# Exploring a minibinder for a DUF3575 protein

The target is a DUF3575 domain-containing protein from Prevotellaceae.

Target sequence: MKKIFLILVMTLGVFVSRAQQISVNTDVTMLMMQIYNAGAEMTIGNRSTLGLSVLGTKNPYIKKDMKLVAIQPEYRYYFGGRPLYHHFVGLGLLAADYNFVQKGKRYDGYALGAGLTFGYVFALTNNLNVDLHAGFGLVRTSYTKTYLDGSAIYVNGTTRPTEAGFVGMRLIPTKIGVSLSYTLW

Starting binder: GLKEIKGFIEAALKVSQAVLKEAKEDPDYDDNDIAVIWLEFAIEGFKRMIKVLEALEAAEEAHN

A model of the two together, with the target as the first chain:
Amino acid sequence: MKKIFLILVMTLGVFVSRAQQISVNTDVTMLMMQIYNAGAEMTIGNRSTLGLSVLGTKNPYIKKDMKLVAIQPEYRYYFGGRPLYHHFVGLGLLAADYNFVQKGKRYDGYALGAGLTFGYVFALTNNLNVDLHAGFGLVRTSYTKTYLDGSAIYVNGTTRPTEAGFVGMRLIPTKIGVSLSYTLW
Amino acid sequence: GLKEIKGFIEAALKVSQAVLKEAKEDPDYDDNDIAVIWLEFAIEGFKRMIKVLEALEAAEEAHN
């Protein structure tokens, strides 16, 4: 093993570690809907961050017999001269897995999407921030459905046939509301 | 302040409601659309947040 290569890798690792500022967050608008969520955001440049949010729900406020889990990686650019500060625009991705019942049919599938987020971050204390955000994007879903009422035709001996389907791109809010964010360091 | 936060959420609500209306008028609309279900959750969340913000505004006004 070349000693020069090891020194270079360790030196770069120290630089990257020291340059990072990390915060954790939760969206309280989603929590009010019983959609539990947490995220982290890491500075990756003078005005930029990389973040990841996860969310999950089972039987959320207005819908029973529904499960959803999702992840939302996001890149943000802050216009106010430093990361985690004032106005930003972000580019985010969405991957979700879901299962729900609607009108006698069970849908099991996934959703993939991408979109833009806009918002504003302001401090309440040295470590606690409020993060206002609205994100909209295009989301495509793929699913299988199973008829629960016995009216569906059967294929290959299955008592309840399963059919594949998809919904093309729809413009929806991908990330919405108000988060509390705490800077760890 | 509170008015700016509420204005932001009210704008998001109006846009989301317009998107929902257009999605339901789509001839290809199907009740199985998880994106539409999610949009309905978002709209309800905005409405609840607006009520909270209005209560906070009323409490702030009472202290003056």

All structures and binding outcomes described here are computed predictions rather than measurements.

## Round 1

What does methionine do in place of Asn32, a binder loop residue that rests against the target's Tyr107?

Affinity is expected to stay about the same, so the starting binder remains the working design. The methionine keeps that contact and also reaches the target's Gln102 and Lys103, but these additions apparently contribute little.

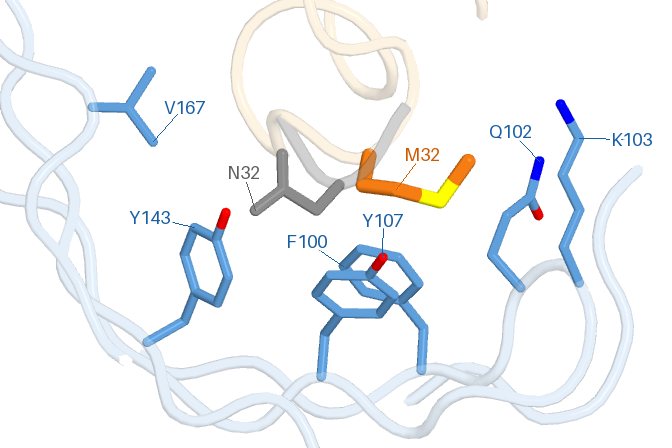
Methionine (orange) in place of Asn32 (gray), with target residues in blue, including Gln102, Lys103 and Tyr107. In every panel, a dashed line is a polar contact in that particular model; a bond that most other predictions lack is treated as absent in the text.

## Round 2

How does the binder fare with histidine in place of Asp28, glutamate in place of Asp30, tyrosine in place of Phe41 and lysine in place of Arg48? In the loop, Asp28 has no consistent partner and Asp30 grazes the target's Tyr143. On helix 2, Phe41 lies against the target's Ile35, Pro60, Ile62, Lys63 and Met66, and Arg48 against its Tyr61.

Little change in affinity is expected, and none of the four is kept. Tyr41 adds the target's Met33 and Lys48 its Met32, while the loop pair gains nothing. Keeping a ring at 41 and a positive charge at 48 probably preserves the existing chemistry.

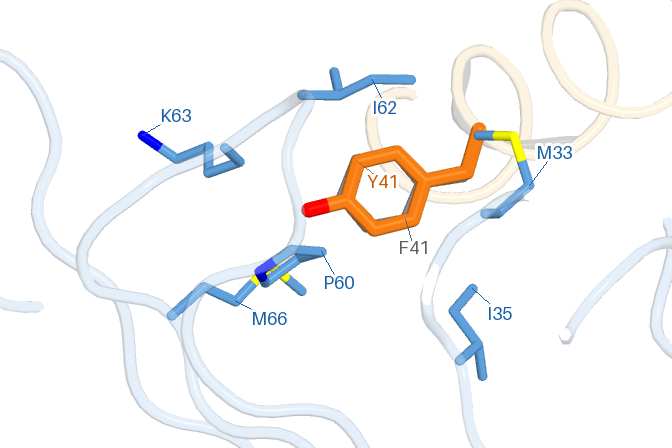
Tyrosine in place of Phe41, among the target's Met33, Ile35, Pro60, Ile62, Lys63 and Met66.

## Round 3

What about leucine in place of the binder's Asn32, beside the target's Tyr107?

The mutation is expected to leave affinity much as it is, and the working design stands. Leucine makes no lasting target contact. Since neither gaining nor losing contacts here matters much, this position seems to bear little of the interface.

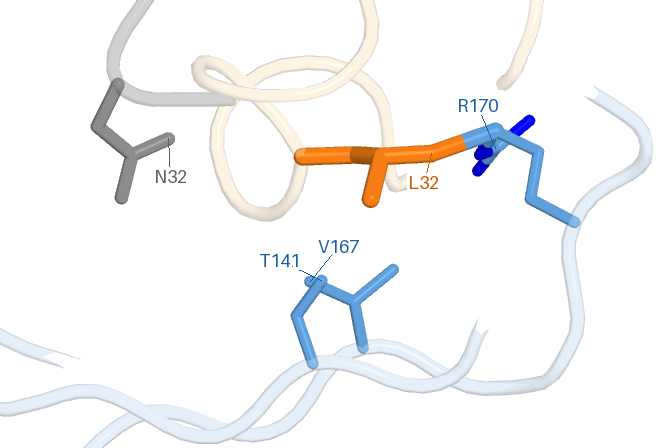
Leucine in place of Asn32, with the old binder overlaid on the new pose and the target's Thr141, Val167 and Arg170 drawn.

## Round 4

What follows from histidine in place of Phe8, proline in place of Asp31, valine in place of Ile37 and serine in place of Gly45? Phe8, on binder helix 1, meets the target's Leu132, His133 and Ala134, and Asp31, in the loop, forms a salt bridge with its Lys103. On helix 2, Ile37 touches the target's Lys63, Met66 and Phe100, while Gly45 skims its Thr29 and Met33.

Together they are expected to reduce affinity, and all are dropped. The binder cannot be placed reliably, so its contacts offer no explanation. Lost hydrophobic surface or crowding at position 45 is plausible, but no single mutation can be blamed.

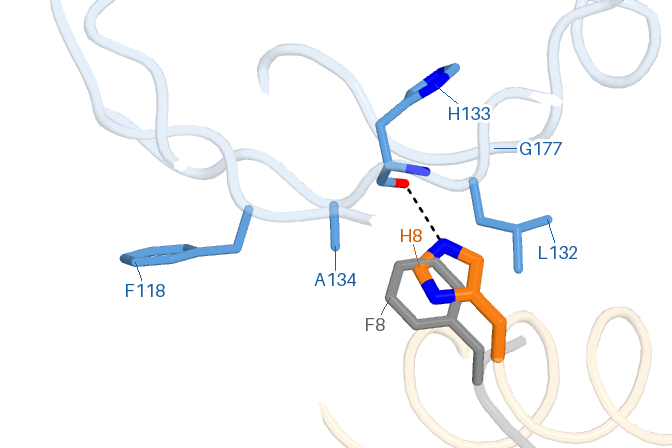
Histidine in place of Phe8, shown with the target's Leu132, His133 and Ala134.

## Round 5

Does glutamine in place of Glu44 matter? This helix 2 glutamate leans on the target's Met33 and Tyr61.

Expected affinity holds steady, and glutamate stays. Glutamine keeps the target's Met33 and trades Tyr61 for Ile62, suggesting that the negative charge is dispensable.

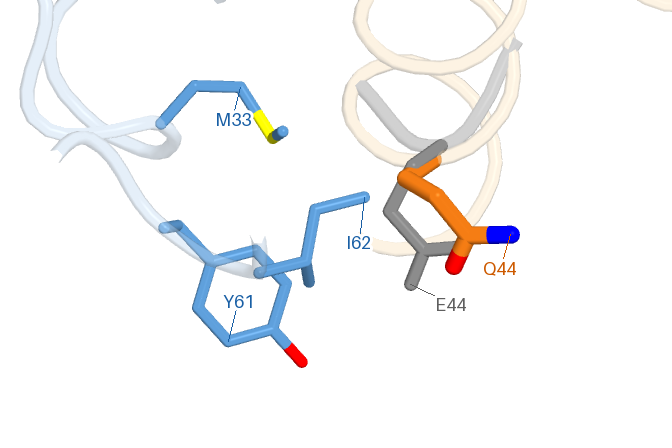
Glutamine in place of Glu44, near the target's Met33, Tyr61 and Ile62.

## Round 6

What does lysine in place of Arg48 do alone? The binder's arginine lies against the target's Tyr61.

No appreciable shift in affinity is expected, so arginine remains. Lysine contacts the target's Met32 and Met33 instead, and the binder's Val15 loses touch with the target's Phe136. Either long, positive side chain seems acceptable.

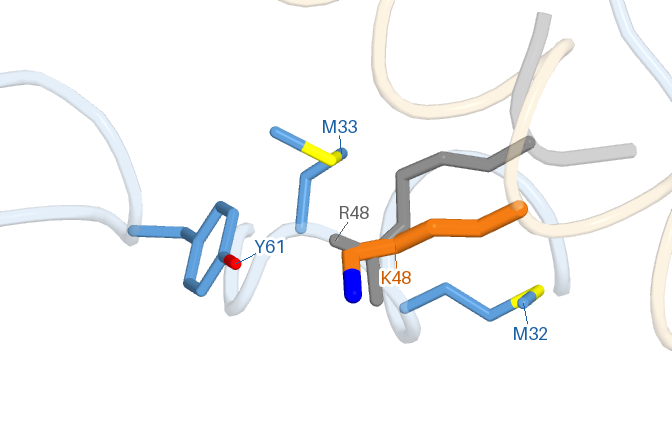
Lysine in place of Arg48, with the target's Met32, Met33 and Tyr61.

## Round 7

What happens with glutamine in place of Ala42, a small helix 2 residue touching the target's Ile176?

This mutation is expected to enhance affinity greatly, and it enters the working design. Gln42 hydrogen-bonds to the backbone of the target's Pro173, while the binder's Trp38 loses its own bond there. The binder's Phe8, Glu44 and Val52 gain contacts with the target's Ile176, Ile62 and Met32, respectively. Glutamine's amide can donate a hydrogen bond to a backbone carbonyl, as alanine's methyl group cannot, and this may seat both helices better.

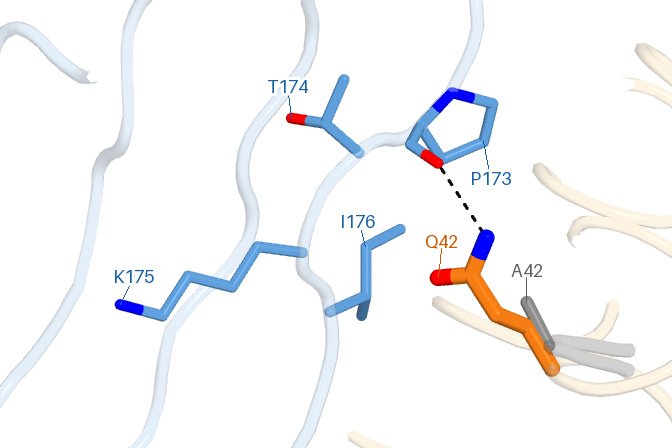
Glutamine in place of Ala42, beside the target's Pro173, Thr174, Lys175 and Ile176.

## Round 8

How does threonine behave in place of Met49? In the working design, this helix 2 methionine reaches the target's Val28, Met32 and Val178.

The expected affinity is similar, and the mutation is set aside. The shorter threonine only brushes the target's Thr29 and Met32, and the binder's Val15 parts from the target's Phe136. New helix 1 contacts with the target's Gly177 and Val178 may compensate.

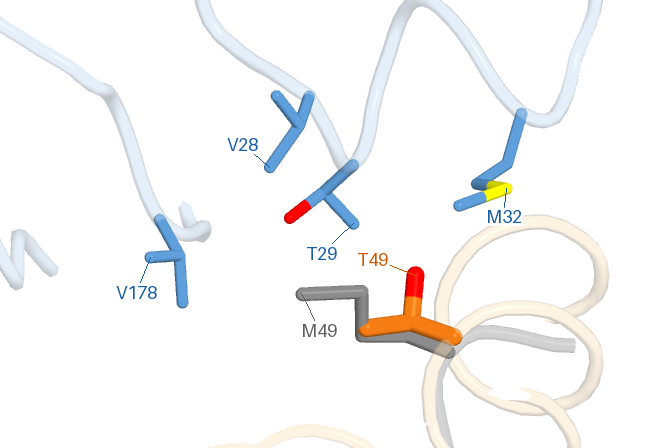
Threonine in place of Met49, with the target's Val28, Thr29, Met32 and Val178.

## Round 9

What comes of valine in place of Ser16, a helix 1 residue in faint contact with the target's Pro173 and Ile176?

Valine is expected to enhance affinity and joins Gln42 in the working design. It settles against the target's Pro173, and the binder's Trp38 regains its hydrogen bond to that residue's backbone, while a few other contacts come and go. A nonpolar side chain probably suits the proline ring better than serine's hydroxyl does.

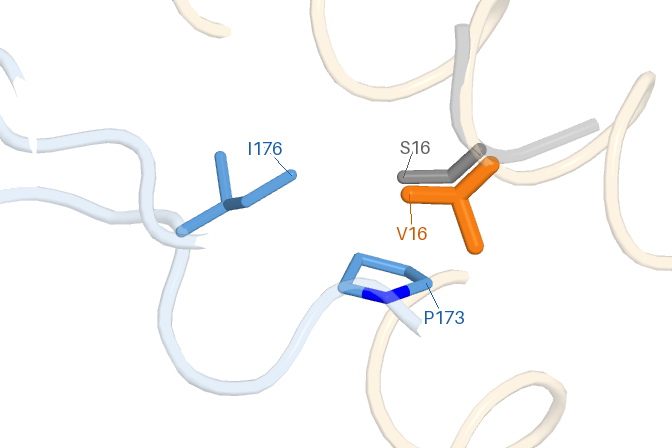
Valine in place of Ser16, next to the target's Pro173 and Ile176.

## Round 10

What changes with methionine in place of Phe41? The binder's ring sits among the target's Ile35, Pro60, Ile62, Lys63 and Met66.

Affinity is expected to be roughly unchanged, so the mutation is not adopted. Methionine keeps all those partners except Lys63, although the binder's Arg48 loses a hydrogen bond to the target's Tyr61. A flexible hydrophobic chain apparently covers this patch about as well as a ring.

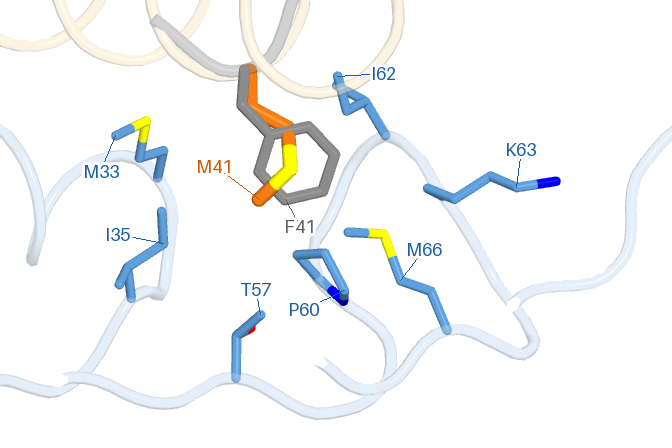
Methionine in place of Phe41, among the target's Ile35, Pro60, Ile62, Lys63 and Met66.

## Round 11

What is the effect of valine in place of Ile9, which reaches from helix 1 to the target's Val178?

Predicted affinity hardly moves, and isoleucine is retained. One carbon shorter, valine only just reaches the same partner, so close contact here seems inessential.

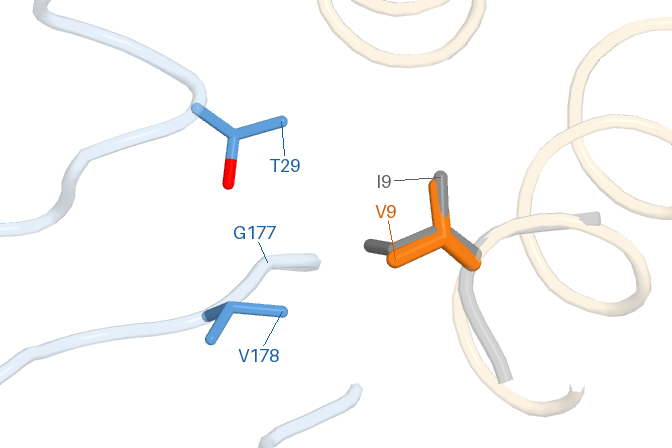
Valine in place of Ile9, with the target's Thr29, Gly177 and Val178.

## Round 12

How does the binder respond to threonine in place of Phe8, whose ring now rests on the target's Leu132, His133 and Val178?

The mutation is expected to reduce affinity sharply and is discarded. Threonine finds no stable partner, and the binder's Ile5 and Val16 lose the target's Val178 and Pro173, respectively. The large ring likely anchors helix 1 on the target's strands, across a gap that a small polar residue cannot fill. This fits round 4, though other mutations accompany histidine there.

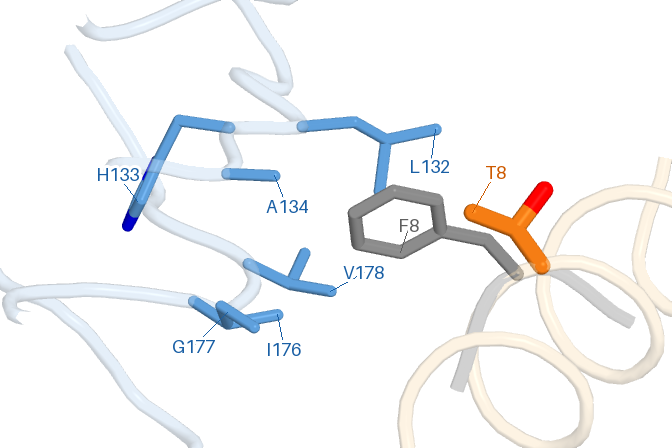
Threonine in place of Phe8, with the target's Leu132, His133 and Val178.

## Round 13

What does leucine do in place of Phe46, a helix 2 residue contacting the target's Thr29 and Ile176?

It is expected to have little effect on affinity, leaving the working design as it is. Leucine holds only the target's Ile176. Among scattered gains and losses, the binder's Arg48 forms a hydrogen bond to the backbone of the target's Met32. A smaller hydrophobic residue appears sufficient.

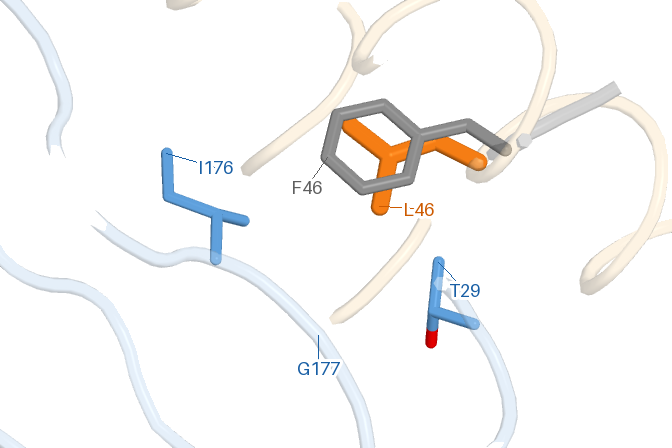
Leucine in place of Phe46, near the target's Thr29, Ile176 and Gly177.

## Round 14

And leucine in place of the binder's Phe41, against the target's Ile35, Pro60, Ile62, Lys63 and Met66?

Comparable affinity is expected, and leucine is not taken forward. It retains the target's Pro60, Ile62 and Met66, and the bond from the binder's Arg48 to the target's Tyr61 disappears. With tyrosine and methionine also tolerated, this site probably asks for nonpolar bulk more than an exact shape.

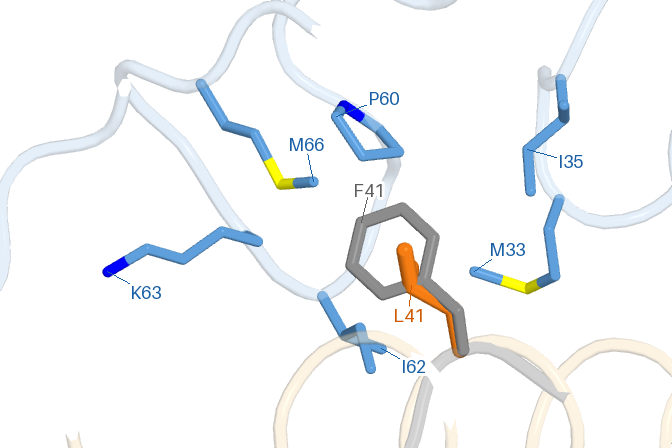
Leucine in place of Phe41, with the target's Ile35, Pro60, Ile62, Lys63 and Met66.

## Round 15

What results from combining proline in place of Asp31, methionine in place of Phe41, leucine in place of Phe46 and threonine in place of Met49? The binder's Asp31 forms a salt bridge with the target's Lys103, and Phe41 covers the patch around the target's Ile62. Phe46 touches the target's Thr29 and Ile176, and Met49 its Val28 and Met32.

The combination is expected to enhance affinity, and all four are kept. Pro31 gives up the salt bridge, Met41 loses the target's Lys63, Leu46 keeps only its Thr29, and Thr49 makes glancing contacts. Although some contacts vanish elsewhere, the binder's Ala12 and Val16 now meet the target's Ile176, and Ile9 its Gly177.

Smaller side chains on helix 2 may let helix 1 settle closer, and proline may stiffen the loop. No mutation earns the credit alone: three are neutral when tried singly, and proline is never isolated.

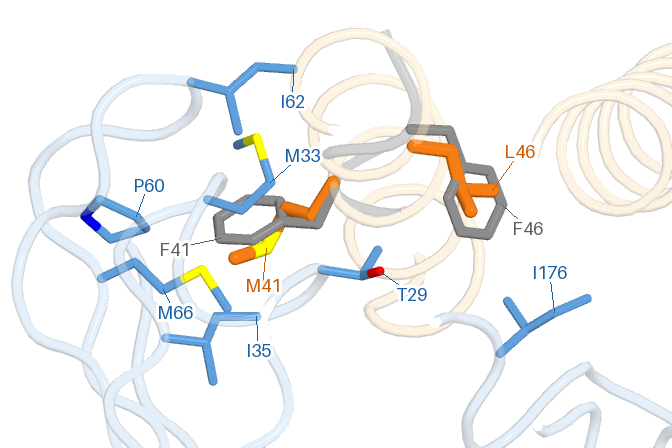
Methionine in place of Phe41 and leucine in place of Phe46, with the target's Thr29, Ile35, Pro60, Ile62, Met66 and Ile176.

## The final design

The best design is that of round 15, carrying Val16, Pro31, Met41, Gln42, Leu46 and Thr49. Together these mutations are expected to enhance affinity greatly over the start, and the interface is predicted with confidence.

Final binder: GLKEIKGFIEAALKVVQAVLKEAKEDPDYDPNDIAVIWLEMQIEGLKRTIKVLEALEAAEEAHN

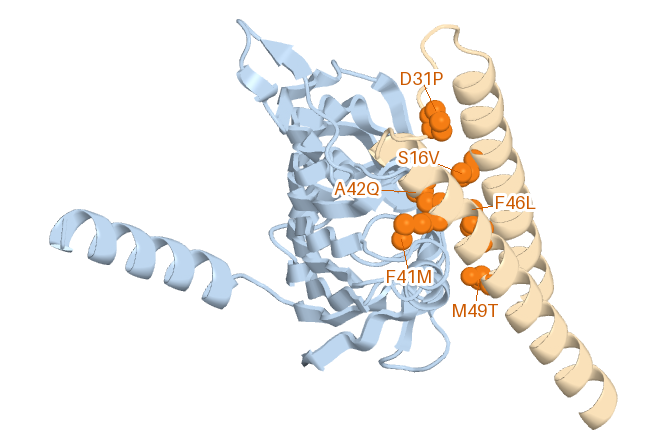
The whole final complex, with the target pale blue, the binder pale orange and side chains that differ from the start as orange spheres.

## What this target wants from a binder

The predictions favor two helices with a largely hydrophobic face. Three binder positions have the clearest support: phenylalanine at 8 against the target's Leu132 and His133, a small nonpolar valine at 16 against its Pro173, and glutamine at 42 bonding to that proline's backbone. The binder's Ile34, Ile37 and Trp38 also line the modelled interface, and its Asp33 pairs with the target's Arg170, though none is tested individually.

Binder positions 41 and 46 accept aromatic or aliphatic hydrophobic residues, with the smaller ones favored in combination with Pro31 and Thr49. Positions 9, 32, 44 and 48 tolerate the mutations tried. The predictions disfavor a small polar residue at 8, serine at 16 and alanine at 42, and they give no reason to pursue extra loop contacts for their own sake.